# A minibinder against a Thermicanus pyridoxamine 5'-phosphate oxidase family protein

This site asks a binder to cover greasy side chains, spread over several loops and a short stretch of helix, while accommodating the acidic and basic residues scattered around them. The target is a pyridoxamine 5'-phosphate oxidase family protein from Thermicanus, possibly a single domain of it. None of these binders has been made or assayed, and all structures and binding effects are computed.

Target: MAESARPDLSPDMISLLEKERLVLLGTIDDETKGPSVNSISWVHAVSAKKIRFALDGRSRLLQNIASEPQVTLTFFANERIYTLSGKASLLAKEADGVPIRLAIFEVEIDTVRDVLFYGAKITQEPTYEKTYNPEAAHKLDSQVFSALKKA

Starting binder: MTAEEAYKILSKLYKEDPKKYDEVVEEAKKEPDAIANLLKLLAKELASGKKSKEEIAKNFQLDFEIIKAFQGINPEEELEKILKKFGLYSN

Predicted starting complex, target first:
Amino acid sequence: MAESARPDLSPDMISLLEKERLVLLGTIDDETKGPSVNSISWVHAVSAKKIRFALDGRSRLLQNIASEPQVTLTFFANERIYTLSGKASLLAKEADGVPIRLAIFEVEIDTVRDVLFYGAKITQEPTYEKTYNPEAAHKLDSQVFSALKKA
Amino acid sequence: MTAEEAYKILSKLYKEDPKKYDEVVEEAKKEPDAIANLLKLLAKELASGKKSKEEIAKNFQLDFEIIKAFQGINPEEELEKILKKFGLYSN
């Protein structure tokens, strides 16, 4: 392994998570008990040990986390891929200050691992764009990040 | 109804009869609950005094776009139904 597991986020990782970024959320499916992977973008590092994210309040992922709080968050950064693991807890069923129903979770981080296979580097991070009104998208993102910080 | 028409009705109602505004919020909670959240945000912005009327009205319009994108509902139609029940909209 090129790097041993860390117990927390590095300062650089915290800085990178100040803005909206593609993150893959790993959960245990409540029905099948198998791994489930979903993409999210509203993720904020509160500290080196605590990271928060928002989910649609109607998402079945809420049941997955309620059934098994151990989760992973995977993101691309620094030409690598990092996966953090920890237990998620529900901070709010409904985020304050947003026009849609969002649940807020906080993860107490156990480990952060570089999970890119040996002998490689990431040359280009995936990008995405919003498919609805850009001004509305910017406003919503700002509201959600404010809610994540205040939770 | 339009987002602009809804804003004018709801902002006036908030100022003149906040208890009736709260009743409209309670009706909106039945379904869909996105409308209740919209009304709570409007009330919070109107109460804060930190933003201009023009900015609050714009945010209300953008919230309609957000709700359409995420919830698959038409907030114009839902608010029209609710406001008609309260005698606040007739056209």

The 91-residue binder lays helix 3 along the target's E94–R101 loop and helix 4 across target P99 and Y132–L140. Each step mutates the template, meaning the best design so far. Mutated residues are always the binder's, and the partners they touch are the target's.

## The nonpolar patch and its edges

Step 1 is L62K/I67F/F70M/Q71F, all in helix 4. L62 rests on E135, A136 and K139, while F70 contacts W42, I100, Y132 and L140 and hydrogen-bonds to R58 through its backbone. I67 and Q71 only graze the target. The variant is predicted to bind far less strongly than the template. No reliable binding mode emerges, so although disturbing two well-packed positions is a plausible cause, no single mutation can be blamed.

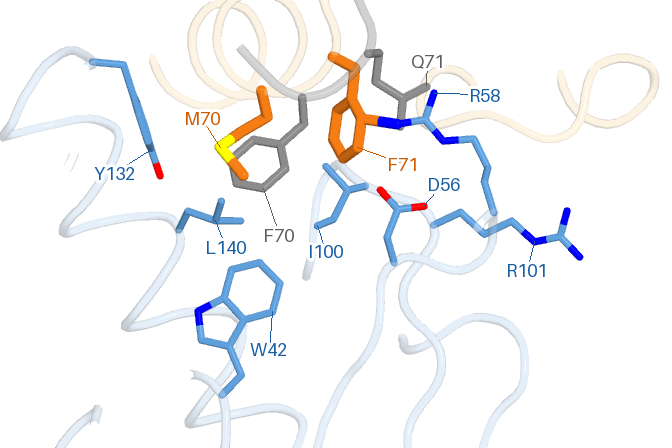
F70M and Q71F near target W42, R58, I100, Y132 and L140, with old side chains gray, new ones orange and target residues blue. Here and below, any dashes link polar atoms that lie close in one sampled model; the text follows the consensus of the predictions, so the two can differ.

Step 2, L41S, replaces a helix 3 leucine lying against G97, V98 and P99. Flag on L41S: possibly no effect on predicted affinity. Serine makes no lasting contact, which suggests that the leucine's packing contributes little here.

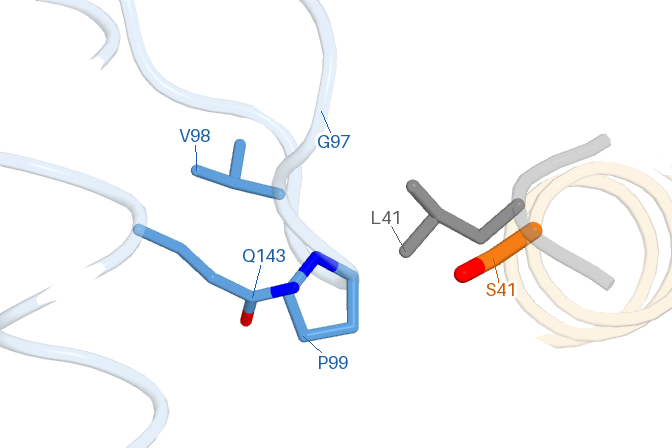
L41S beside target G97, V98 and P99.

Step 3, F70H, changes the ring that sits among W42, I100, Y132 and L140. In a word, the prediction is better, and F70H enters the template. Histidine still packs against W42, I100 and L140 and now hydrogen-bonds to Y132, while binder Q71 settles against target R58. A flat ring with polar nitrogens probably suits a greasy pocket bordered by a tyrosine hydroxyl.

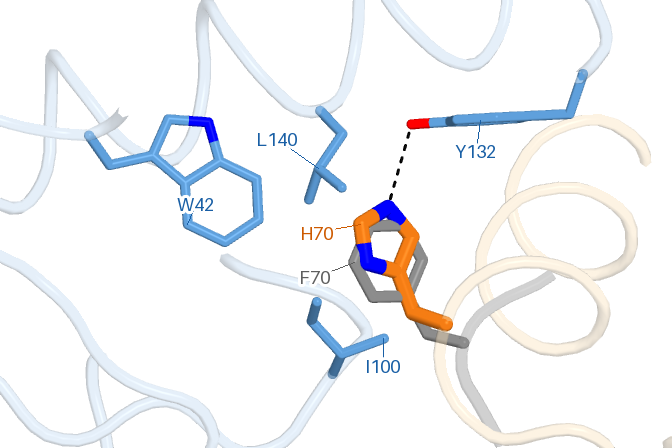
F70H among target W42, I100, Y132 and L140.

Step 4 is Y7F/A34S. Y7, in helix 1, has no stable target contact, and A34, in helix 3, brushes P99 and I100. The model suggests stronger binding than the template's, and both mutations are carried forward. Neither new side chain holds a contact, but binder D33 gains a salt bridge to target R58 and binder N37 a hydrogen bond to target E94. The benefit may be indirect, through the seating of helix 3, and cannot be assigned to either mutation.

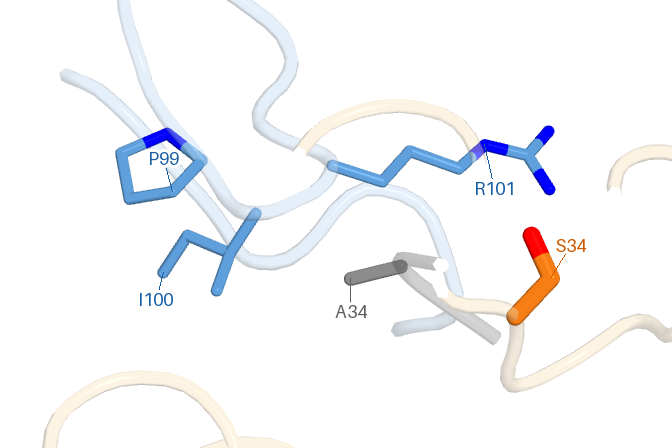
A34S near target P99, I100 and R101.

Step 5 is I56A/Q71R, in helix 4. I56 makes no consistent contact, and Q71 leans on I100. Flag on this pair: predicted affinity looks unchanged, so the template stays. R71 forms a salt bridge with D56, hydrogen-bonds to the R101 backbone and packs against R58 and I100. However, it brings positive charge close to target R58, which loses its salt bridge to binder D33, so gains and losses may cancel.

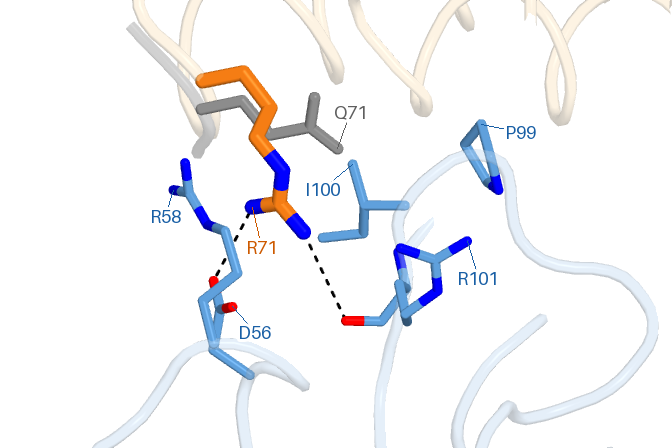
Q71R with target D56, R58, I100 and R101.

## Helix 4 against the target helix

Step 6 is N59I/I66L. N59 lies against K139, and I66 fits among P99, A136 and L140. The one-word forecast is worse. I59 still touches K139, and L66 keeps the old partners and adds Y132, so the contacts offer no clear explanation. Lost polarity beside the lysine or a changed shape at position 66 could be responsible.

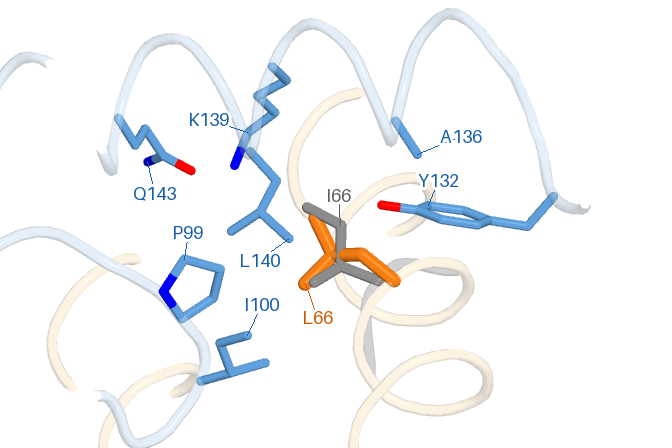
I66L among target P99, Y132, A136 and L140.

Step 7 is L41F/L62V/E65M/I66M. L41 covers G97–P99, L62 spans E135, A136 and K139, E65 touches N133, and I66 meets P99, A136 and L140. This variant is expected to bind far less strongly than the template. F41 and M65 keep their partners, but the shorter V62 reaches only A136, and M66 trades A136 for K139. Binder N37 also loses its hold on target E94 and P99. Poorer packing along helix 4 is a likely contributor, though the four mutations cannot be separated.

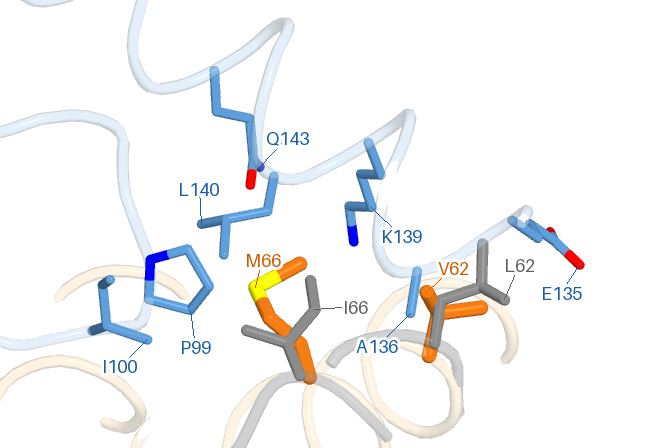
I66M and L62V facing target P99, E135, A136, K139 and L140.

## The charged rim

Step 8 is D33E/K40R/K44S/Q71E. In helix 3, D33, K40 and K44 form salt bridges with R58, E94 and D96 respectively, while Q71 rests on I100. Flag on this set: a predicted loss of affinity. All three bridges disappear, and E33 lands near the like-charged E94. E71 packs against R58 and I100 and hydrogen-bonds to the R101 backbone, which apparently does not compensate.

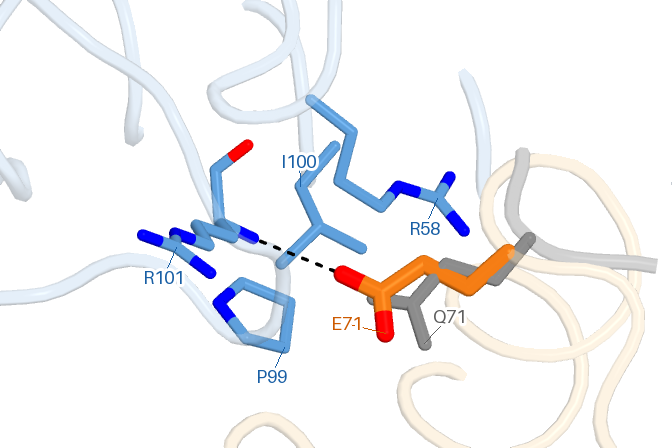
Q71E near target R58, I100 and R101.

Step 9, K40Y, replaces only the lysine paired with E94. Summed up in a word, the computed effect is neutral, and the template stays. Tyrosine just grazes D96, and binder N37 loses its hydrogen bond to target E94. The K40 bridge therefore seems dispensable, as exposed ion pairs often are.

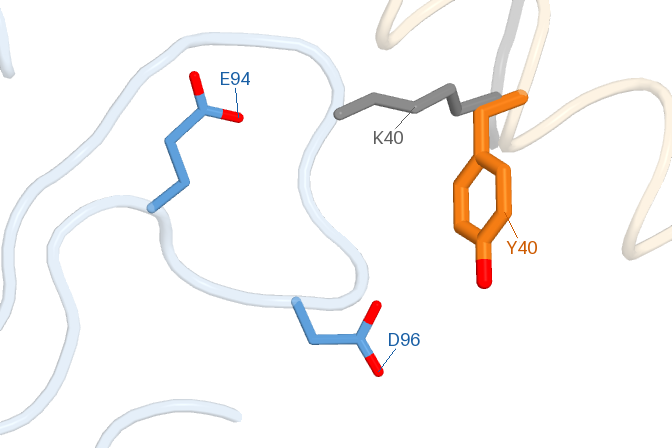
K40Y near target E94 and D96.

Step 10 is D63L/Q71E, in helix 4. D63 touches P99 and forms a salt bridge with K139, and Q71 contacts I100. In the model, the variant seems to bind less strongly than the template. L63 packs against P99 and K139 but cannot pair with the charge. E71 bridges to target R58 while binder D33 loses that same partner, so the new bridge may merely replace an old one.

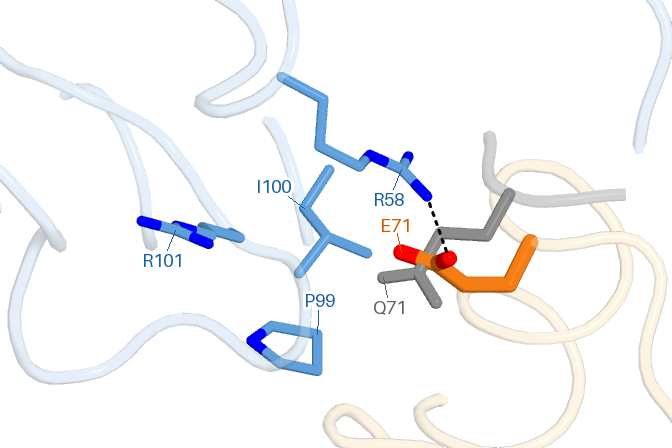
Q71E with target R58, P99, I100 and R101.

Step 11 is L41I/D63N/Q71R/Y89S. L41 covers G97–P99, D63 meets P99 and K139, Q71 touches I100, and Y89, in a loop, has no persistent contact. Flag on these four: little or no change in predicted affinity, so none is kept here. I41 preserves the packing, N63 exchanges the K139 bridge for a hydrogen bond to Q143, and R71 again pairs with D56. Binder N59 gains a hydrogen bond to target K139, but binder D33 loses target R58. The polar contacts look rearranged with no net benefit.

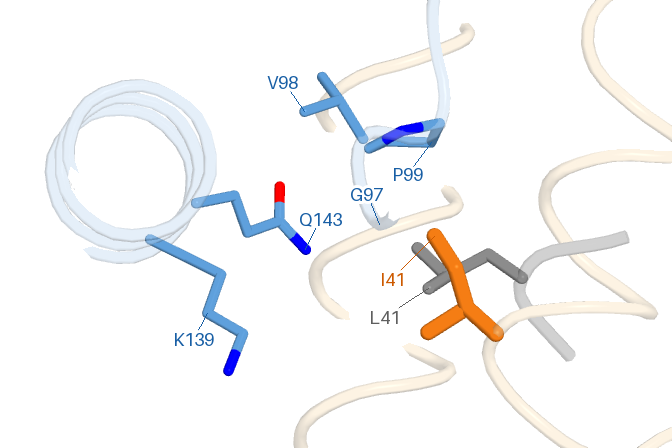
L41I beside target G97, V98 and P99.

Step 12 is K40L/N59M, replacing the lysine paired with E94 and the asparagine lying on K139. The prediction, in a word, is worse. L40 has no lasting contact, and M59 still touches K139. Because K40Y gives up the same bridge without penalty, suspicion falls on position 59, where both nonpolar replacements occur in weaker designs, though neither is tried alone.

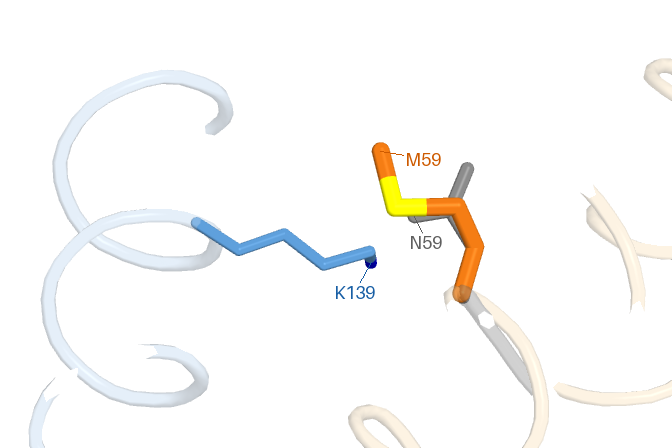
N59M beside target K139.

## Around target P99

Step 13, N37M, changes a helix 3 residue that touches P99 and I100 and hydrogen-bonds to E94 and the I100 backbone. The variant is predicted to bind about as strongly as the template, which stays. Methionine packs along E94, P99, I100 and R101, and binder D33 gains a salt bridge to target R101. These contacts plausibly offset the lost hydrogen bonds.

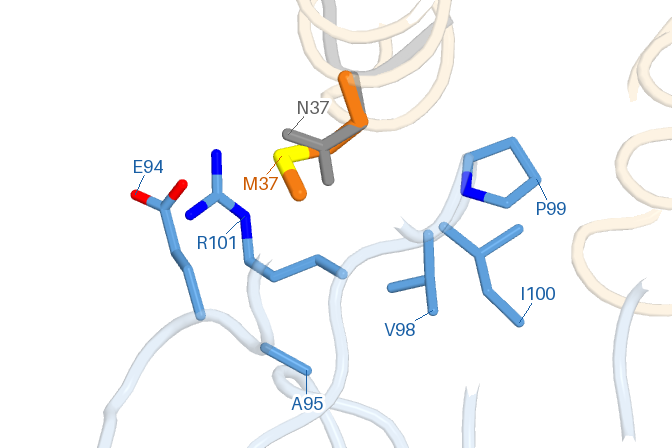
N37M along target E94, P99, I100 and R101.

Step 14, L38K, alters a helix 3 leucine that only skims P99. Flag on L38K: affinity is predicted to fall. Lysine skims P99 too, so the contacts do not explain the result. The leucine may support the binder's own packing, where a charge would be costly.

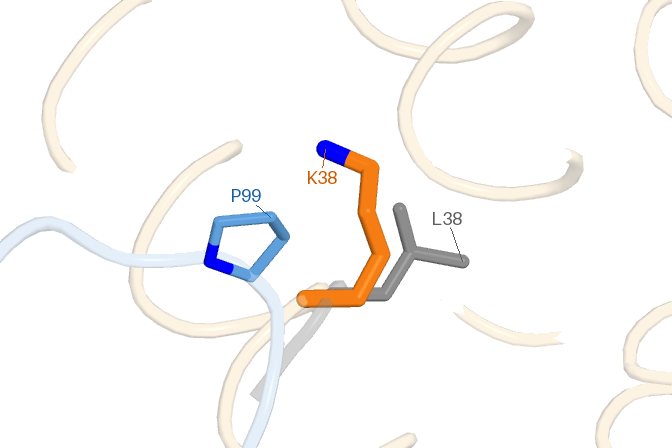
L38K near target P99.

Step 15 is L41I/D63N/F64V/Q71R. L41 lies on G97–P99, D63 meets P99 and K139, F64 in helix 4 has no stable contact, and Q71 rests on I100. In a word, the modelled result is better, and all four enter the template. As in step 11, I41 keeps the loop contacts, N63 hydrogen-bonds to Q143, and R71 pairs with D56. This variant differs from that neutral one only in carrying F64V and retaining Y89. Neither position holds a target contact, so the advantage may come from the binder's internal packing.

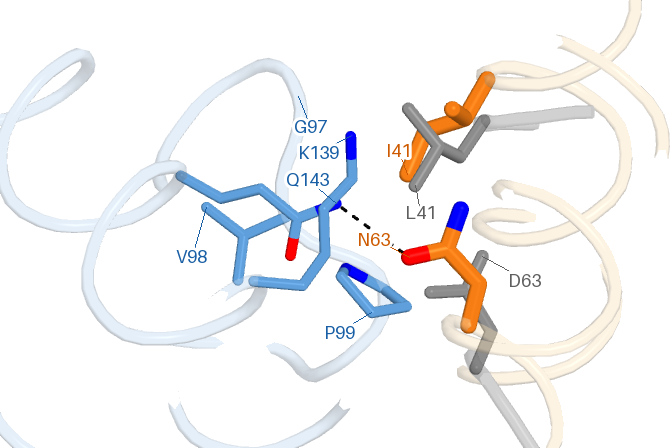
L41I and D63N near target G97, V98, P99, K139 and Q143.

## What the target wants from a binder

The best design overall comes from step 15 and carries Y7F/A34S/L41I/D63N/F64V/F70H/Q71R. It is predicted to bind far better than the starting binder, with a confidently modelled interface.

Final binder: MTAEEAFKILSKLYKEDPKKYDEVVEEAKKEPDSIANLLKILAKELASGKKSKEEIAKNFQLNVEIIKAHRGINPEEELEKILKKFGLYSN

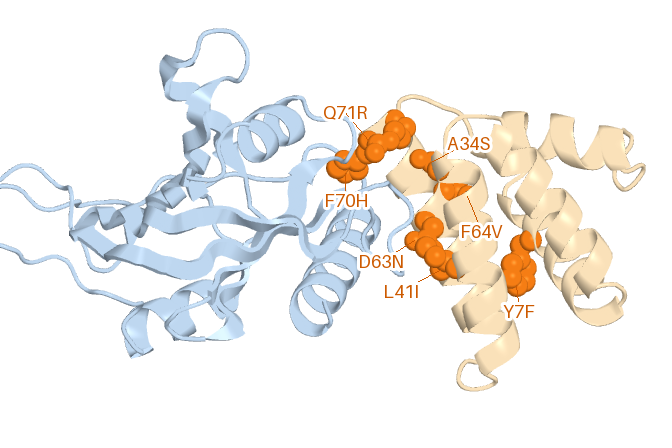
The whole final complex, with the target pale blue, the binder pale orange and side chains that differ from the start shown as orange spheres.

The predictions favor a binder whose helix 4 carries the interface. The clearest preference is histidine at binder position 70, packing on target I100 and L140 while hydrogen-bonding to Y132. Binder L62 and I66 supply branched nonpolar side chains over target A136, K139, L140 and P99, and every variant that changes them fares worse, always with other mutations present.

At the rim, the predictions lean toward polar residues at binder positions 59 and 63, facing target K139 and Q143. Binder position 71 accepts glutamine or an arginine reaching target D56, whereas glutamate appears only in weaker designs. Helix 3 is more forgiving at positions 37, 40 and 41. The changes to avoid are lysine at binder position 38 and, more tentatively, greasy replacements at 59 and 63 or the loss of several salt bridges at once.